Tuning a nanobody against a gammaproteobacterial PIN domain protein

The starting design was a 119-residue nanobody that set all three CDR loops against a patch of helices and loops on a PIN domain-containing protein from Gammaproteobacteria. All structures and binding effects here were predicted by computation, not measured in a lab.

Target: MVLIDTHIAVFLHGRQIRKLSSEVKVMLDNNDIVLPEMARFELQYLNEIGRIAETPANIIQFLYTEIGLTVSKTPMSRLVDEGILLPWTRDPFDRLICADAQVQNIPLITHDQKILDNLPQACR

Starting nanobody: EVQLVESGGGLVQPGGSLRLSCAASGFTFSDSYMSWVRQAPGKGLEWVSYIHDLLGIINYADSVKGRFTISRDNSKNTLYLQMNSLRAEDTASYYCARGHRRRPGSAVWGQGTLVTVSS

Numbering is sequential along each chain, not by an antibody scheme, and residues are the nanobody's unless marked as the target's.

Target Asp29 was surrounded: Tyr50 and His52 hydrogen-bonded to it, Arg101 formed a salt bridge with it, and Leu55 and Ile57 packed against it. Tyr33, Arg98, His100, Arg103 and Ser106 met a second stretch, from target Tyr64 to Gly68. Asp31 and Leu54 reached target Arg15, while Arg102 lay along the target loop around Asn31 and Asp32. Each variant was compared with the parent, meaning the best design up to that point.

1. Leu55Ile, Arg101Asn and Ser106Phe together ranked far worse, so the starting design remained the parent. Leu55 had packed against target Leu28 and Asp29, Arg101 had paired with that aspartate, and Ser106 had rested on target Tyr64. The variant could not be placed reliably. Losing the charge pair was a plausible cause, but the three edits could not be separated.

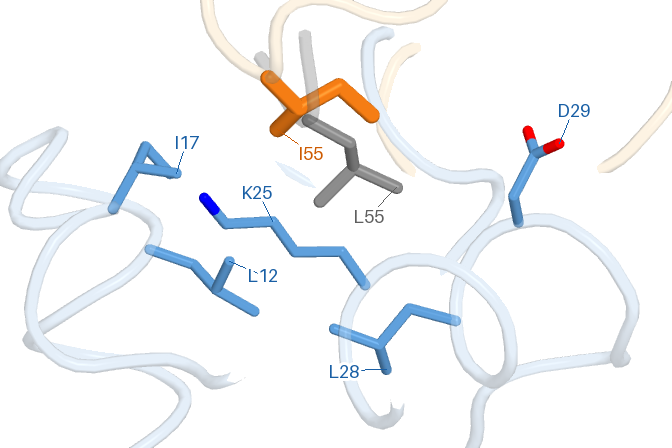
Leu55Ile overlaid on the parent's pose near target Leu28 and Asp29, with the old side chain gray, the new one orange and target residues blue. Here and below, any dashes link polar atoms that lie close in one sampled model; only those that persist from model to model count as bonds in the text.

2. Arg102Tyr lowered computed binding and was dropped. This CDR3 arginine had made a salt bridge to target Asp32 and a hydrogen bond to the backbone of target Asn30. The new contacts were uncertain, but a neutral, rigid ring probably suited this polar loop less than a flexible cation did.

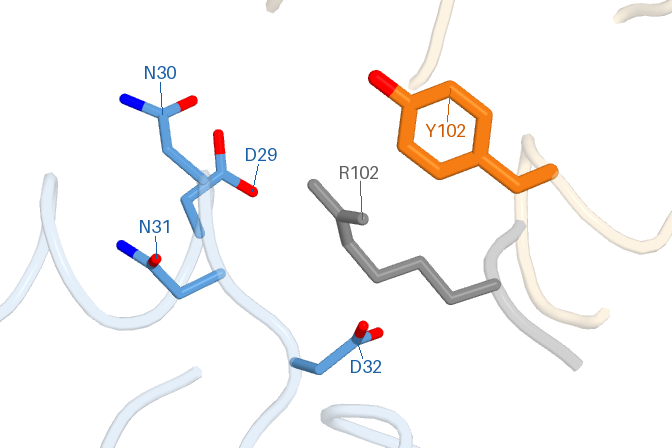
Arg102Tyr overlaid on the parent's pose beside target Asn30, Asn31 and Asp32.

3. Asp31Ser, Arg98Lys and Gly99Lys were disfavored by the calculation as a set. Asp31 and Arg98 had formed salt bridges with target Arg15 and Glu66, respectively, and Gly99 had grazed target Thr65. Serine gives up a charge and replacing glycine restricts a loop, but without a dependable pose neither could be blamed.

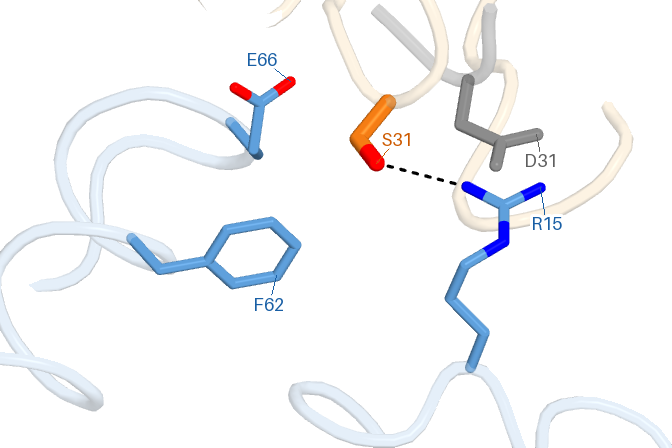
Asp31Ser with target Arg15, Phe62 and Glu66.

4. Arg98His left computed binding about the same, and the parent was kept. The salt bridge to target Glu66 gave way to packing against target Thr65. Either the bridge was worth little, as is common for charge pairs exposed to water, or the new packing made up for it.

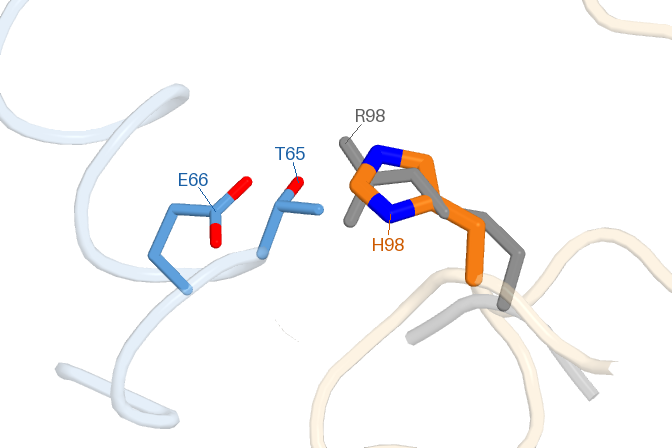
Arg98His with target Thr65 and Glu66.

5. With Ser32His, Leu55Trp and Ile57Asn, the modelled interaction got much weaker. Ser32 had only brushed target Glu66, whereas Leu55 and Ile57 in CDR2 had covered the target helix at Lys25, Leu28 and Asp29. No trustworthy pose emerged. A bulky ring and a polar amide may have spoiled that aliphatic packing.

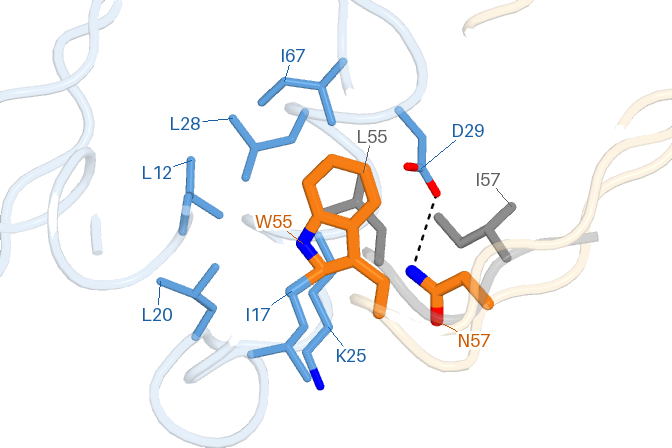
Leu55Trp and Ile57Asn with target Lys25, Leu28 and Asp29.

6. His100Phe ranked worse. The histidine had packed against target Ile67 and Gly68, with a backbone-to-backbone hydrogen bond to target Thr65. Phenylalanine offers the same backbone, so its larger, nonpolar ring was the likely problem, although its placement was unresolved.

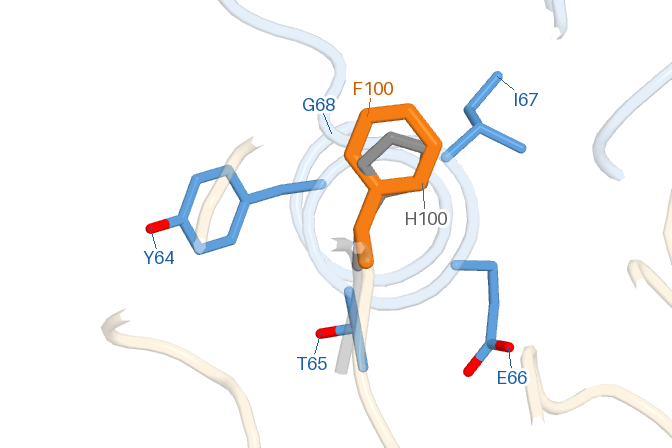
His100Phe with the target stretch from Tyr64 to Gly68.

7. Computed binding went down with Tyr33Leu, Leu54Met and Arg103Ile. In the parent, the Tyr33 backbone bonded to target Glu66, Leu54 leaned on target Arg15, and Arg103 lay against target Tyr64 while bonding to the backbone of target Gly68. An isoleucine side chain cannot donate that bond, but the pose was uncertain and any of the edits could have contributed.

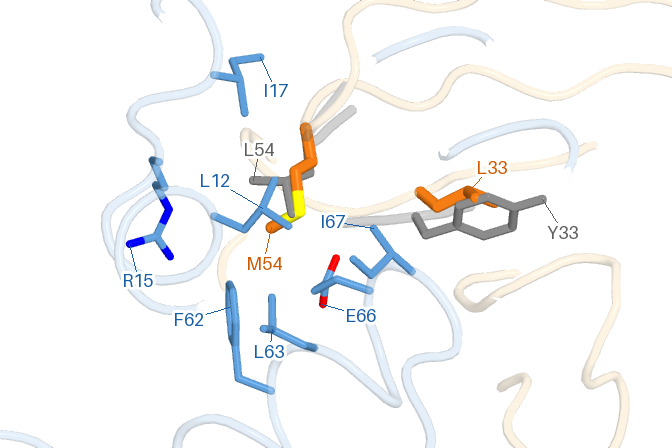
Leu54Met and Tyr33Leu with target Arg15, Phe62, Glu66 and Ile67.

8. His52Asp was strongly disfavored by the calculation. His52 had hydrogen-bonded to target Asp29 and the backbone of target Glu66, and packed against target Ile67. The variant had no reliable pose, but repulsion from placing a carboxylate near two target acids was a reasonable explanation.

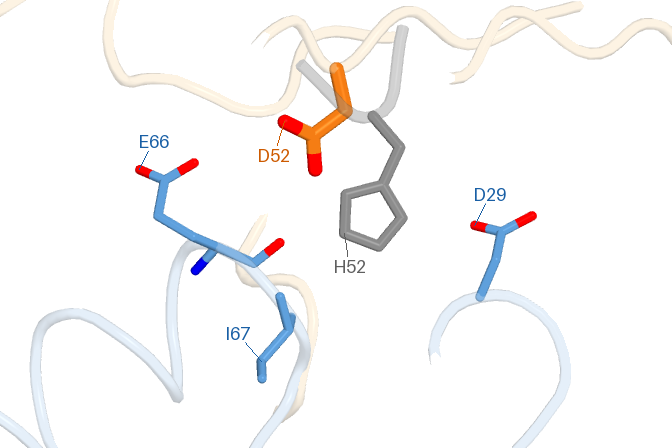
His52Asp overlaid on the parent's pose beside target Asp29, Glu66 and Ile67.

9. Asp31Ser, Tyr33Trp and Leu55Phe sent computed binding sharply down. The original residues had supplied the salt bridge to target Arg15, a backbone bond to target Glu66 and packing against target Leu28 and Asp29. Lost charge or added bulk could have been responsible, and the model was too uncertain to say which.

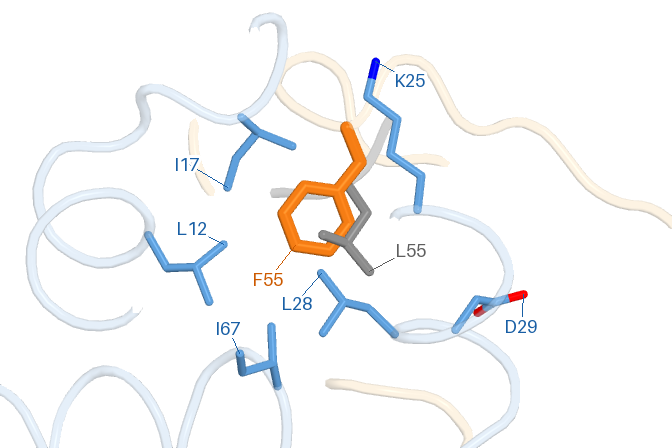
Leu55Phe with target Leu28, Asp29 and Ile67.

10. Tyr33Glu weakened the modelled interaction. This CDR1 position had bonded to target Glu66 through its backbone, which glutamate could in principle still do. The new contacts were unknown, but a negative side chain was probably unwelcome near that target acid.

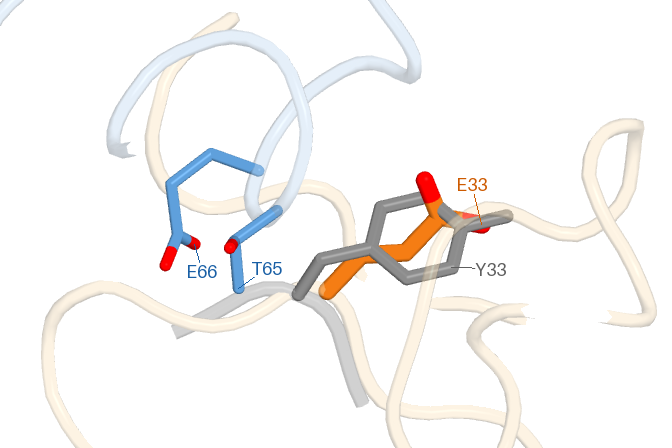
Tyr33Glu with target Thr65 and Glu66.

11. Tyr33Phe, His52Ile and Arg98His ranked better, and all three were carried into a new parent. Phe33 kept the backbone bond to target Glu66 and added packing against it. Ile52 lost histidine's hydrogen bonds and only skimmed target Asp29, Glu66 and Ile67, while His98 again rested on target Thr65. Elsewhere, Leu54 gained packing against target Ile67, Asn59 bonded to target Asp29, and Arg102 bonded to that aspartate's backbone. Since Arg98His alone had been neutral, the gain probably involved one or both of the other edits, perhaps by letting neighboring residues settle closer.

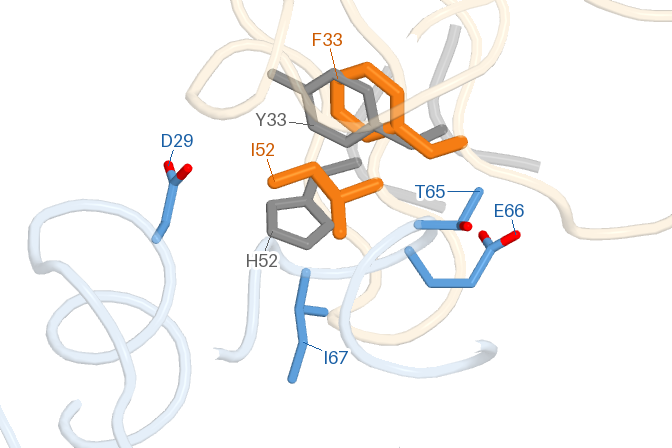
His52Ile and Tyr33Phe with target Asp29, Glu66 and Ile67.

12. Asp31Gly, Gly56Ala and Gly99Tyr ranked worse than the new parent. Positions 31 and 56 made only glancing contacts before and after, and Tyr99 found no consistent partner where glycine had grazed target Thr65. Ser30, His98 and His100 gained hydrogen bonds. However, Tyr50 lost its packing against target Asp29, His100 its backbone bond to target Thr65, and Arg103 a salt bridge the parent made with target Asp32. Edits at the fringe had apparently shifted more valuable contacts.

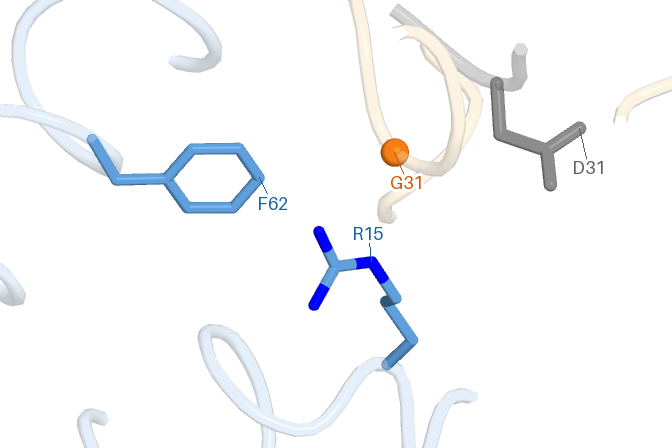
Asp31Gly with target Arg15 and Phe62.

13. Arg101Gly made the modelled interaction far weaker. The arginine had held target Asp29 by both a salt bridge and a hydrogen bond to its backbone. Removing that side chain, and perhaps loosening CDR3, likely explained why no convincing pose remained.

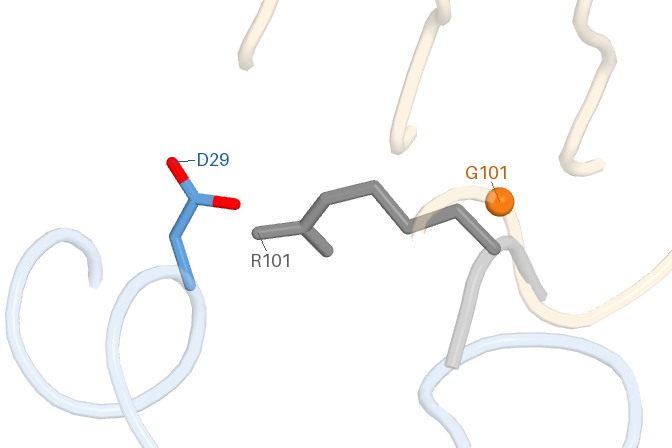
Arg101Gly with target Asp29.

14. Computed binding fell steeply with Leu55Thr. In this parent, leucine packed against target Leu28, Asp29 and Ile67. Threonine could not be located with confidence, but it was probably too short and polar to cover that largely hydrophobic spot.

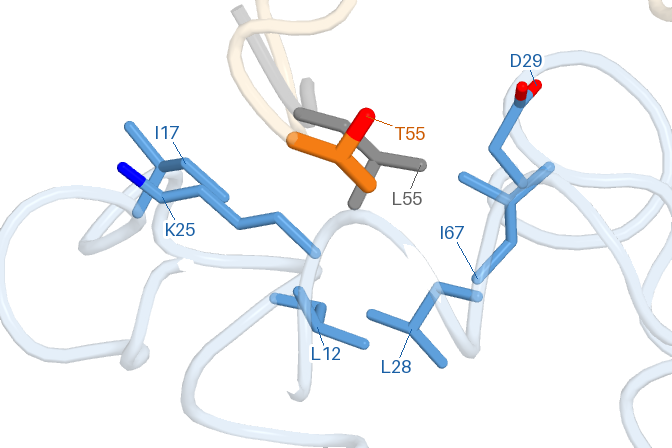
Leu55Thr with target Leu28, Asp29 and Ile67.

15. Leu55Tyr ranked far worse. The same leucine contacts were at stake, and again no dependable pose was found. With both a smaller and a larger replacement disfavored, the site seemed to need leucine's shape as well as its hydrophobicity. The earlier isoleucine, tryptophan and phenylalanine variants agreed, though each carried other edits.

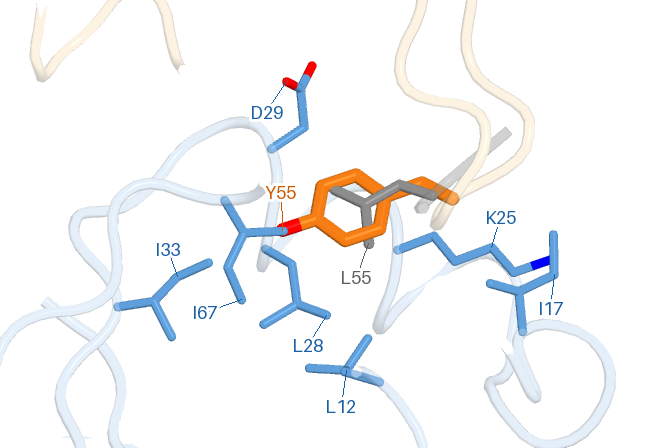
Leu55Tyr with target Leu28, Asp29, Ile33 and Ile67.

16. Tyr50Asn was heavily disfavored by the calculation. Tyr50 had both hydrogen-bonded to target Asp29 and packed against it. The new arrangement was unresolved, but asparagine, though able to hydrogen-bond, presumably lacked the ring's reach and surface.

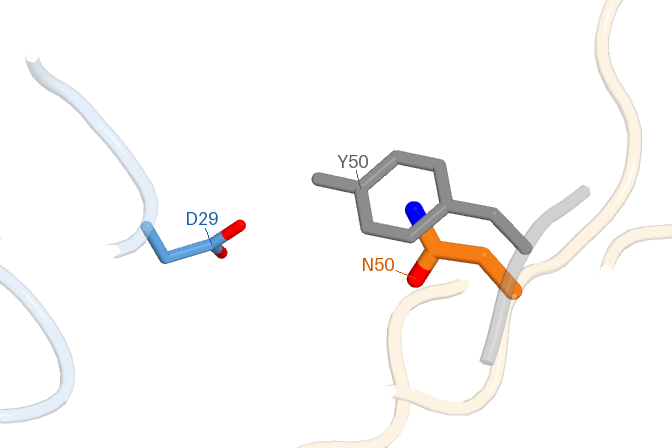
Tyr50Asn with target Asp29.

17. Asp53Val raised computed binding greatly and was kept. This CDR2 position only brushed target Ile17 before and after, so its own contacts did not explain the gain. Meanwhile, Asp31 regained its salt bridge with target Arg15 and packed against target Phe62. Valine may have helped by reshaping the loops or by removing a negative charge near an acidic surface.

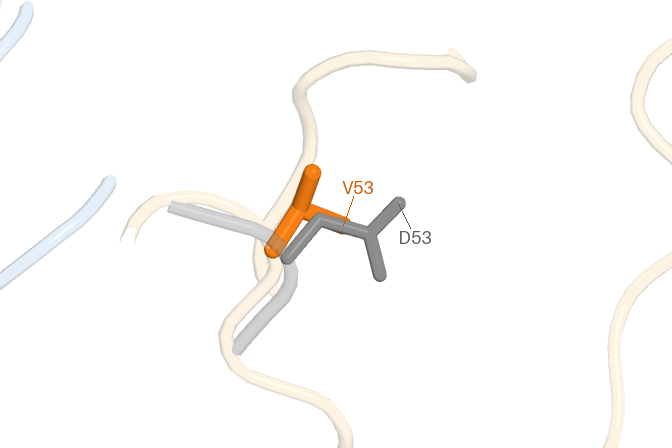
Asp53Val, with no target residue close enough to be drawn.

The best design carried Tyr33Phe, His52Ile, Asp53Val and Arg98His. It ranked far better than the start and had a confidently predicted interface.

Final nanobody: EVQLVESGGGLVQPGGSLRLSCAASGFTFSDSFMSWVRQAPGKGLEWVSYIIVLLGIINYADSVKGRFTISRDNSKNTLYLQMNSLRAEDTASYYCAHGHRRRPGSAVWGQGTLVTVSS

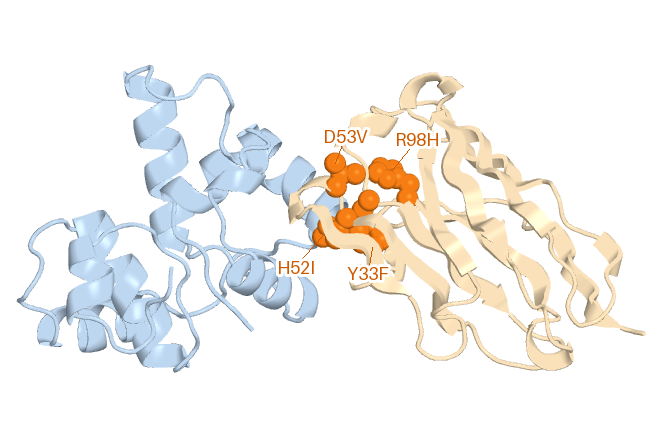
The final complex, with the target pale blue, the nanobody pale orange and side chains that differ from the start as orange spheres.

The predictions favored a binder that surrounded target Asp29 with hydrogen-bond donors and positive charge, supplied by Tyr50, Asn59 and Arg101, with Leu55 fitted against target Leu28. Single edits gave the strongest support to the long aromatic donor at 50, leucine at 55 and arginine at 101. Arg102 was also preferred over tyrosine along the adjoining target loop.

From target Phe62 to Gly68, the favored design combined nonpolar packing from Phe33, Ile52 and Leu54 with bonds to the target backbone from His100 and Arg103. Asp31 and Arg103 supplied opposite charges for target Arg15 and Asp32. Position 98 accepted arginine or histidine, and position 53 did much better with valine than aspartate despite making little contact. The calculations argued against acidic side chains at 33, 52 and 53, shortening Tyr50 or Arg101, phenylalanine at 100, and small polar or bulky aromatic replacements for Leu55.